The target is a NIPSNAP domain-containing protein.

Target sequence: MLTCIIRYDIDPTKRAAFEQYARNWGQCIPRNGADLIGYFSPREGSSTLAYGIYNIDDLAAYERYRASLAADPLGRENYEFAMTEKFIRAEDRTWLARVDQG

Starting nanobody, numbered sequentially: ELQLVESGGGLVQAGGSLTVSCAASGFTLSNYIMHWSRQAPGKERELVATISKRGQILYADTVKGRFTISRDNAKNTLYLQMNSLKPEDTAMYYCARQEGPFVELDYWGQGTQVTVSG

A model of the two together, with the target as the first chain:
Amino acid sequence: MLTCIIRYDIDPTKRAAFEQYARNWGQCIPRNGADLIGYFSPREGSSTLAYGIYNIDDLAAYERYRASLAADPLGRENYEFAMTEKFIRAEDRTWLARVDQG
Amino acid sequence: ELQLVESGGGLVQAGGSLTVSCAASGFTLSNYIMHWSRQAPGKERELVATISKRGQILYADTVKGRFTISRDNAKNTLYLQMNSLKPEDTAMYYCARQEGPFVELDYWGQGTQVTVSG
């Protein structure tokens, strides 16, 4: 199992748009095969740092997930929403392994 | 002009090793998530290895422990070192750039054929 952390640098004047984007992913991500941990917008300190975090089993699951999302109408609309409104200035993905707390 | 040029494929016996290369032009490899994919005749293309902007690496279960992805930022080149090759690894190998979460991967090259006999 892999944990994907998406770190966002958002336009601080457009936080509400980012939050709607995150709510849309809240619907799309689970129904297309990933285990959404959550979305996190700025609260204290930084006004531009946000995160989206989900689990995926492996690279094959990630490939299927990307294809399924691309075919989801809400996923396509949400991607276009971000491209049009430009509330995301940069994003970066990191894949992590969960440490067992055994 | 944006380009990806795969090379280094060939015929190799089962159990052998081969390294394929992907030279990128017009953009900096380390600014993108980069992938190696393969496509066997009559099958769909599948991802086999991924390297993130920060150098984190993922492998498909079918190649884990046998294949190594790497990049040389000075040469702007992506590599796939393939060891313990099996006939099932026979495919056209492509590198791809990932620009966004839903944008199709950028498969700009012609690929390089790897054929494993025996």

Every structure and outcome here is a computational prediction, with nothing measured in the lab.

## Round 1: Ser52→Tyr/Phe102→Ile/Val103→Tyr

In the binder's CDR3, Phe102 nestled among target Trp25, Leu69, Ala70, Gly75 and Tyr79, while Val103 touched Tyr79 and hydrogen-bonded to target Arg66 through its backbone. Ser52, in CDR2, grazed target Arg93 and Trp95.

Predicted binding was weaker, so the starting sequence remained the working design. The variant could not be placed reliably, though losing the well-surrounded phenyl ring was a plausible cost.

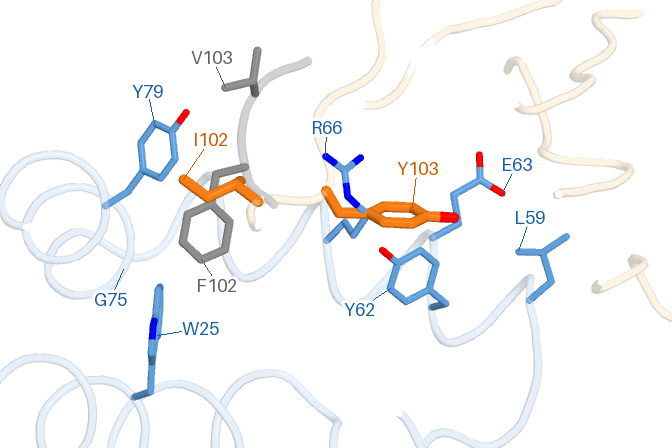
Phe102→Ile/Val103→Tyr overlaid on the earlier pose, with old side chains gray, new ones orange, and target residues including Trp25, Arg66 and Tyr79 blue. Each close-up shows one of several predicted models, with close polar atoms joined by dashes; some don't hold up in repeat predictions, and the text doesn't count them.

## Round 2: Leu58→Arg/Leu105→Tyr

CDR2's Leu58 rested against target Leu2 and Trp95, and CDR3's Leu105 just reached target Arg66.

The pair was predicted to be deleterious and was dropped. No dependable pose emerged, but arginine's charge may suit that hydrophobic patch poorly.

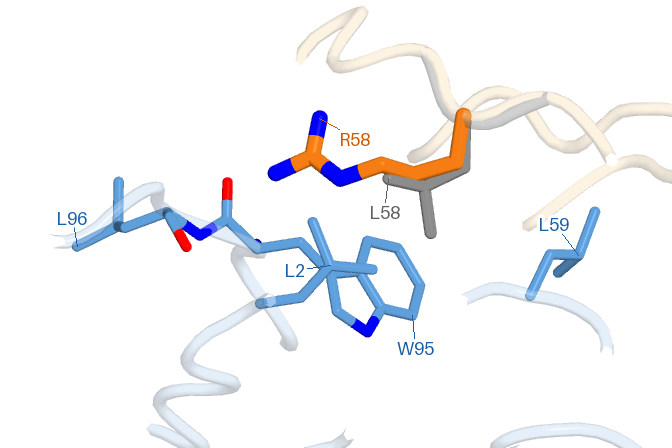
Leu58→Arg overlaid on the earlier pose, near target Leu2, Leu59 and Trp95.

## Round 3: Leu58→His/Phe102→Val

These mutations changed binder Leu58, beside target Trp95, and binder Phe102, against the target's helices.

The variant was predicted to bind more weakly and was set aside. Its pose was uncertain, but a more polar histidine and a smaller valine could each have sacrificed hydrophobic packing.

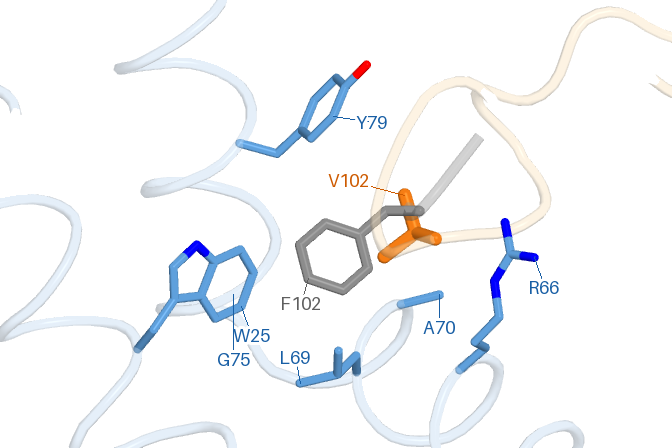
Phe102→Val among target Trp25, Leu69, Ala70 and Tyr79.

## Round 4: Thr50→Val

Thr50, in CDR2, lay against target Trp95.

Predicted binding was stronger, and this became the working design. Val50 kept the Trp95 contact and added target Leu59. Valine has a methyl where threonine has a hydroxyl, which probably suited these nonpolar neighbors. CDR3 also shifted: Phe102 gained a backbone hydrogen bond to target Arg66, Glu104 formed a salt bridge with target Arg76, and Leu105 replaced Val103 against target Tyr79.

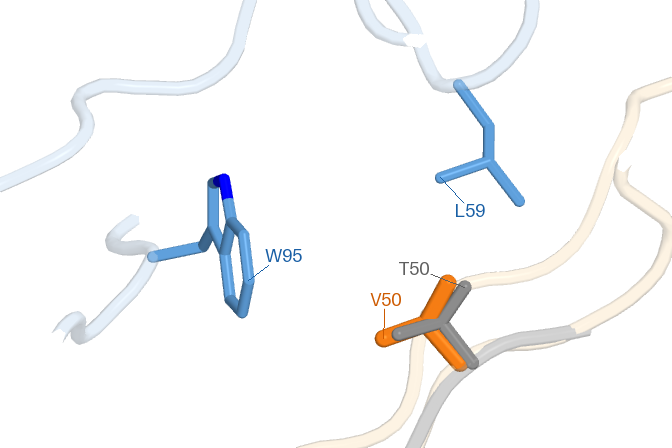
Thr50→Val beside target Leu59 and Trp95.

## Round 5: Ser52→Phe/Gln56→Leu

Binder Ser52 made only glancing contact, whereas nearby Gln56 leaned on target Trp95 and hydrogen-bonded to its backbone.

With predicted binding weaker, neither mutation was kept. Phe52 met target Trp95 and Leu56 met target Leu2, but binder positions 53 and 56 lost hydrogen bonds to the target backbone, and Ile33 and Leu58 lost some packing. The new hydrophobic contacts apparently could not compensate.

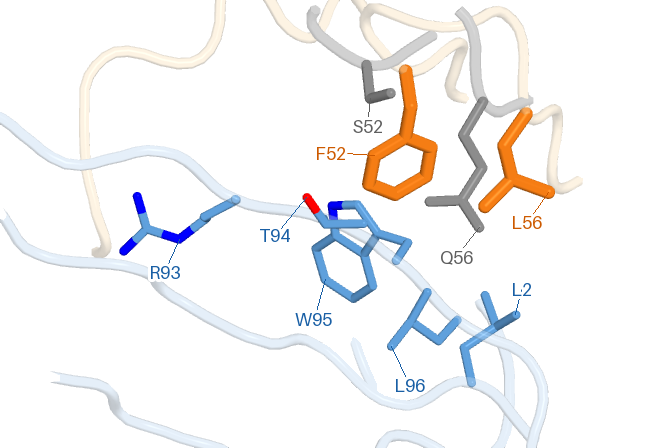
Ser52→Phe/Gln56→Leu near target Leu2, Arg93 and Trp95.

## Round 6: Lys53→Tyr

CDR2's Lys53 hydrogen-bonded to the backbone of target Glu91 and formed a salt bridge with target Asp92.

The mutation was predicted to be roughly neutral, and lysine stayed. Tyr53 lay against Asp92 with neither polar interaction, suggesting that those added little or that the ring made up for them.

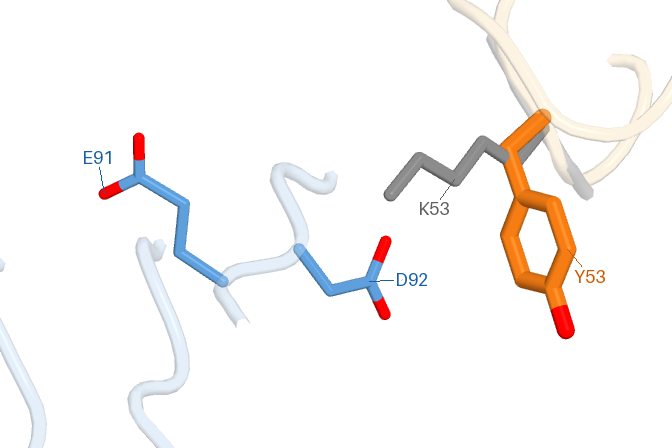
Lys53→Tyr beside target Glu91 and Asp92.

## Round 7: Ile33→Leu/Gln56→Val/Leu58→Trp

All three binder residues touched target Trp95. CDR1's Ile33 also met target Arg93, and Leu58 met target Leu2 and Leu59.

Predicted binding was far weaker, and the variant was discarded. Without a trustworthy pose the cause is unclear, although tryptophan may have crowded the patch and valine lacks glutamine's hydrogen-bonding amide.

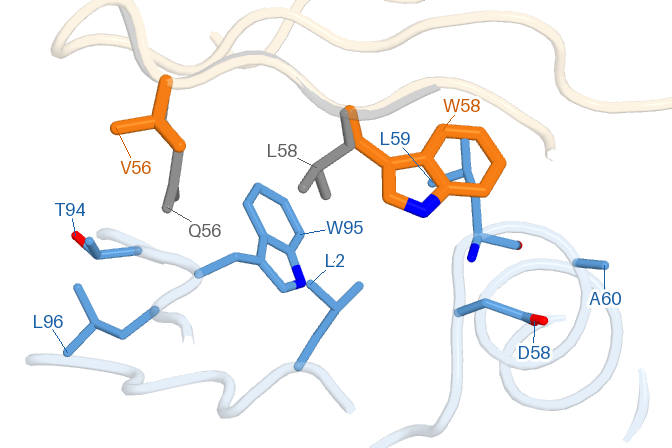
Gln56→Val/Leu58→Trp overlaid on the earlier pose, near target Leu2, Leu59 and Trp95.

## Round 8: Leu58→Ala/Gln98→Glu/Val103→Ala

Binder Leu58 sat in that same hydrophobic patch. In CDR3, Gln98 hydrogen-bonded to target Tyr62 and lay against Arg66, while Val103 touched target Ala67.

This variant was predicted to bind more tightly and became the working design. Glu98 kept glutamine's contacts and added salt bridges to target Arg66 and Arg93. Ala58 still reached target Leu59 and Trp95, while Ala103 only skimmed the surface. Placing an acid between two arginines is an attractive explanation, but no mutation was tested alone.

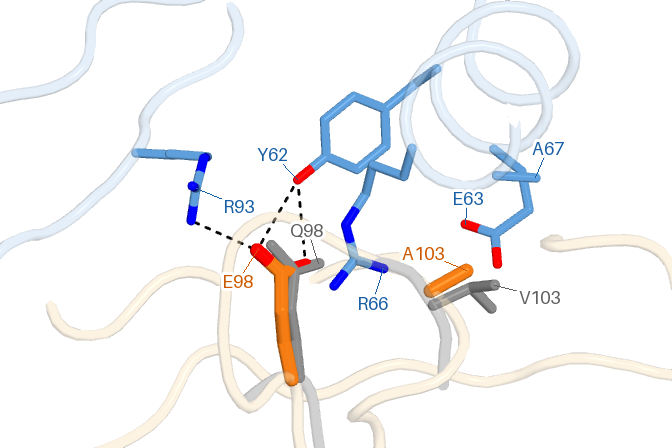
Gln98→Glu/Val103→Ala with target Tyr62, Arg66, Ala67 and Arg93.

## Round 9: His35→Asp/Glu98→Asp/Phe102→Glu

CDR1's His35 brushed target Glu63 and Arg66. Binder Glu98 bridged the two arginines, and Phe102 filled its site among the helices.

The combination was predicted to be strongly deleterious and was rejected. No reliable pose was found. Charge in the phenylalanine's largely nonpolar site was probably costly, and the shorter Asp98 may have fallen short of the arginines.

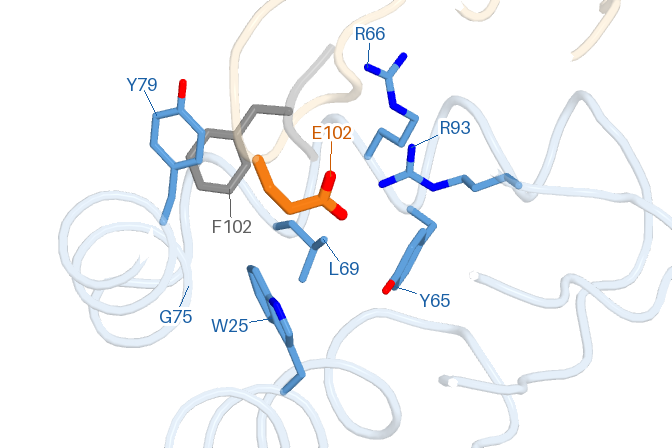
Phe102→Glu overlaid on the earlier pose, near target Trp25, Leu69 and Tyr79.

## Round 10: Glu98→Arg/Pro101→Ala

Binder Glu98 paired with target Arg66 and Arg93, while CDR3's Pro101 sat against target Trp25 and Tyr79.

Predicted binding became much weaker, leaving the working design unchanged. The pose was unresolved, but repulsion among arginines and a floppier loop are both reasonable suspects.

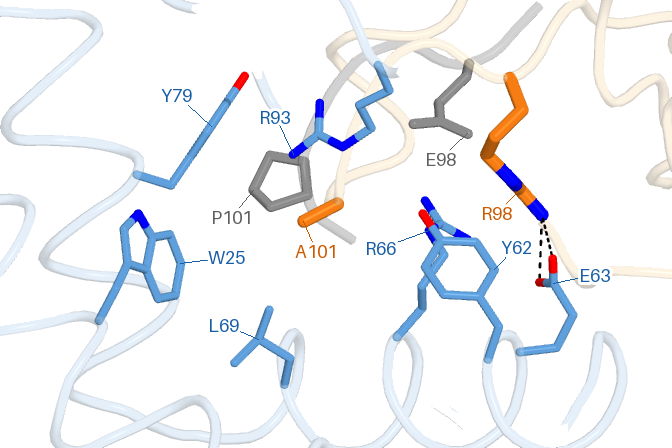
Glu98→Arg/Pro101→Ala with target Trp25, Arg66, Tyr79 and Arg93.

## Round 11: His35→Leu/Ala58→Trp

Binder His35 scarcely reached target Glu63 and Arg66, and Ala58 contacted target Leu59 and Trp95.

The pair was predicted to bind more weakly and was not kept. Leu35 grazed Arg66, while Trp58 added contacts with target Leu2, Ile56, Asp58 and Tyr62. Binder Lys53 lost a backbone hydrogen bond to target Asp92. The bulky ring may have nudged CDR2 aside, though removing histidine could also have mattered.

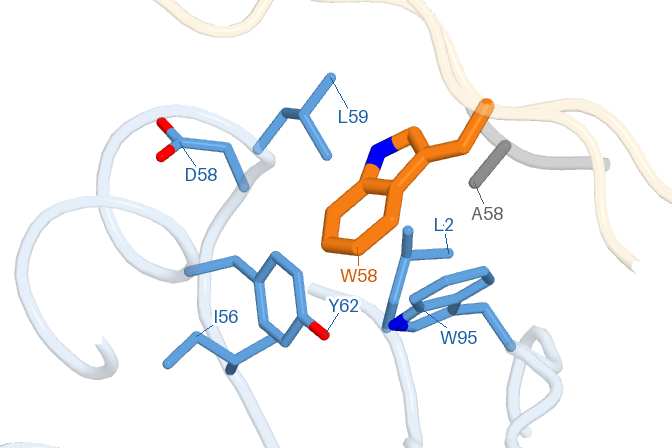
Ala58→Trp among target Leu2, Ile56, Leu59, Tyr62 and Trp95.

## Round 12: Glu104→Asp/Asp106→Ile

In CDR3, Glu104 formed a salt bridge with target Arg76. Asp106 paired with target Arg66 but also sat near the target's negatively charged Glu63.

The mutations were predicted to be beneficial together, and both joined the working design. Asp104 retained its salt bridge, while Ile106 hardly touched Arg66. Binder Phe102 regained target Trp25, and Ala103 formed a backbone-to-backbone hydrogen bond with Arg66, although Glu98 lost its bond to target Tyr62. Relieved repulsion or a better-seated loop could explain the gain.

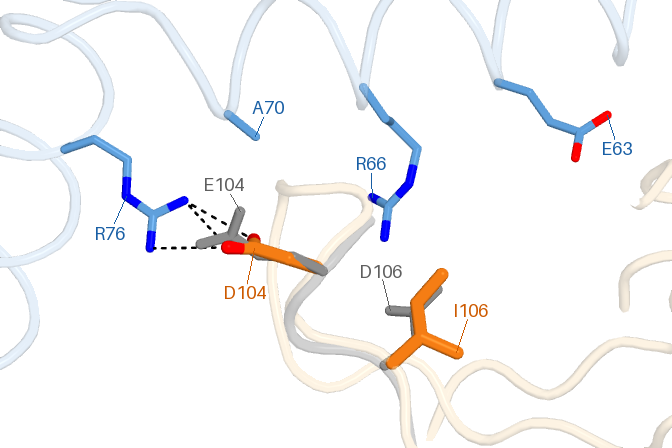
Glu104→Asp/Asp106→Ile near target Glu63, Arg66 and Arg76.

## Round 13: Val50→Met/Glu98→Trp/Gly100→Tyr

Binder Val50 touched target Leu59 and Trp95, Glu98 held its salt bridges, and Gly100's backbone hydrogen-bonded to target Arg66.

Far weaker predicted binding ruled this variant out. Met50 met target Tyr62 and Trp95, and Tyr100 hydrogen-bonded to target Trp25. Trp98 lay against the arginines without balancing their charge, and CDR2 lost backbone bonds to target Asp92. Those polar losses probably outweighed the added packing.

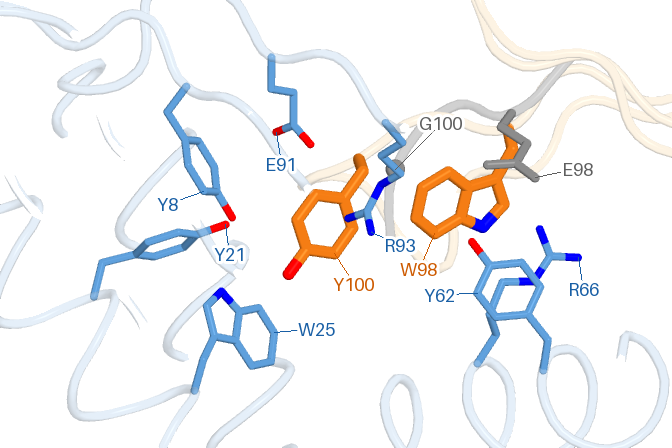
Glu98→Trp/Gly100→Tyr with target Trp25, Arg66 and Arg93.

## Round 14: Lys53→Arg/Phe102→Arg/Asp104→Ser

Binder Lys53 engaged target Glu91 and Asp92, Phe102 lay among the helices, and Asp104 paired with target Arg76.

The variant was predicted to bind much more weakly and was dropped. It had no convincing pose, but placing positive charge near target Arg66 and Arg76 while removing an acid likely worked against it.

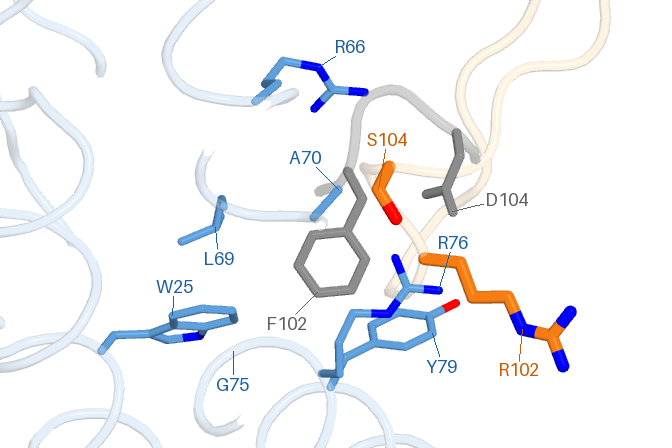
Phe102→Arg/Asp104→Ser overlaid on the earlier pose, near target Arg66, Arg76 and Tyr79.

## Round 15: Ser52→Thr/Gln56→Tyr

Binder Ser52 skimmed the target strand from Asp92 to Trp95, and Gln56 now rested on target Thr94.

Predicted binding was weaker, so both original residues stayed. Thr52 contacted target Thr94 and Trp95, and Tyr56 reached target Trp95 and Leu96. However, binder Lys53 and Arg54 lost their backbone hydrogen bonds to Asp92, suggesting that the extra bulk displaced the loop.

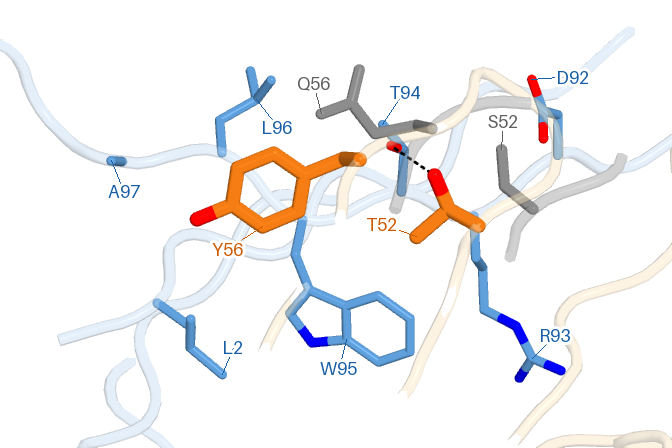
Ser52→Thr/Gln56→Tyr beside target Asp92, Thr94, Trp95 and Leu96.

## Round 16: Leu105→Trp

CDR3's Leu105 leaned on target Tyr79.

The mutation was predicted to be deleterious, and leucine was retained. Trp105 touched the same tyrosine, so the contacts do not explain the difference.

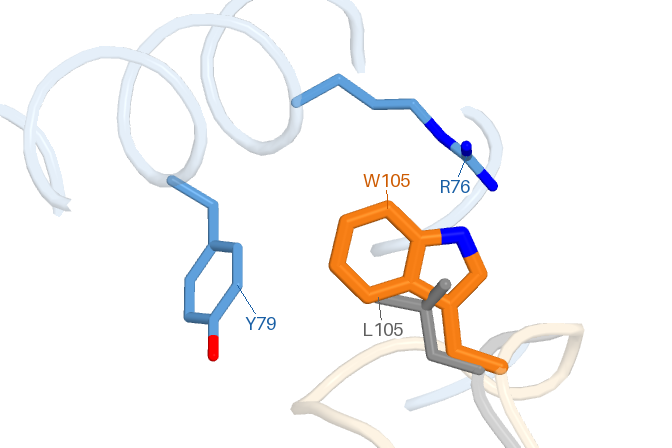
Leu105→Trp near target Arg76 and Tyr79.

## What this target wants

The best design carried Thr50→Val/Leu58→Ala/Gln98→Glu/Val103→Ala/Glu104→Asp/Asp106→Ile. Its predicted binding was far stronger than the starting nanobody's, with moderate confidence in the modelled interface.

Final sequence: ELQLVESGGGLVQAGGSLTVSCAASGFTLSNYIMHWSRQAPGKERELVAVISKRGQIAYADTVKGRFTISRDNAKNTLYLQMNSLKPEDTAMYYCAREEGPFADLIYWGQGTQVTVSG

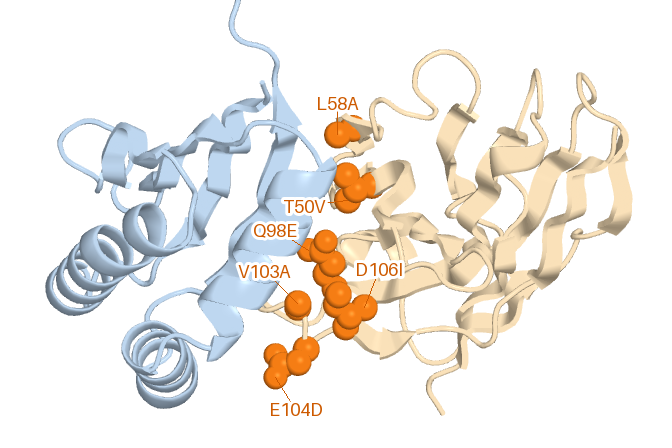
The final complex, with the target pale blue, the binder pale orange and the mutated side chains as orange spheres.

In CDR3, the predictions favor hydrophobic contacts alongside well-placed acids. Binder Pro101, Phe102 and Leu105 cover the surface around target Trp25 and Tyr79, and the loop's backbone bonds to target Arg66. Glutamate at 98 pairs with target Arg66 and Arg93, and an acid at 104 with Arg76. The acid at 106, near target Glu63, appears dispensable.

In CDR2, they favor compact nonpolar residues against target Leu59 and Trp95: valine at 50, the only gain isolated by a single mutation, and perhaps alanine at 58. They also favor keeping Ser52 small and Gln56 polar, while position 53 tolerated tyrosine.

The predictions argue against replacing binder Phe102 or Glu98 and against adding bulk at 52, 58 or 105, although only the last was tested alone. Larger side chains often touched more of the target, yet predicted binding weakened as nearby hydrogen bonds disappeared.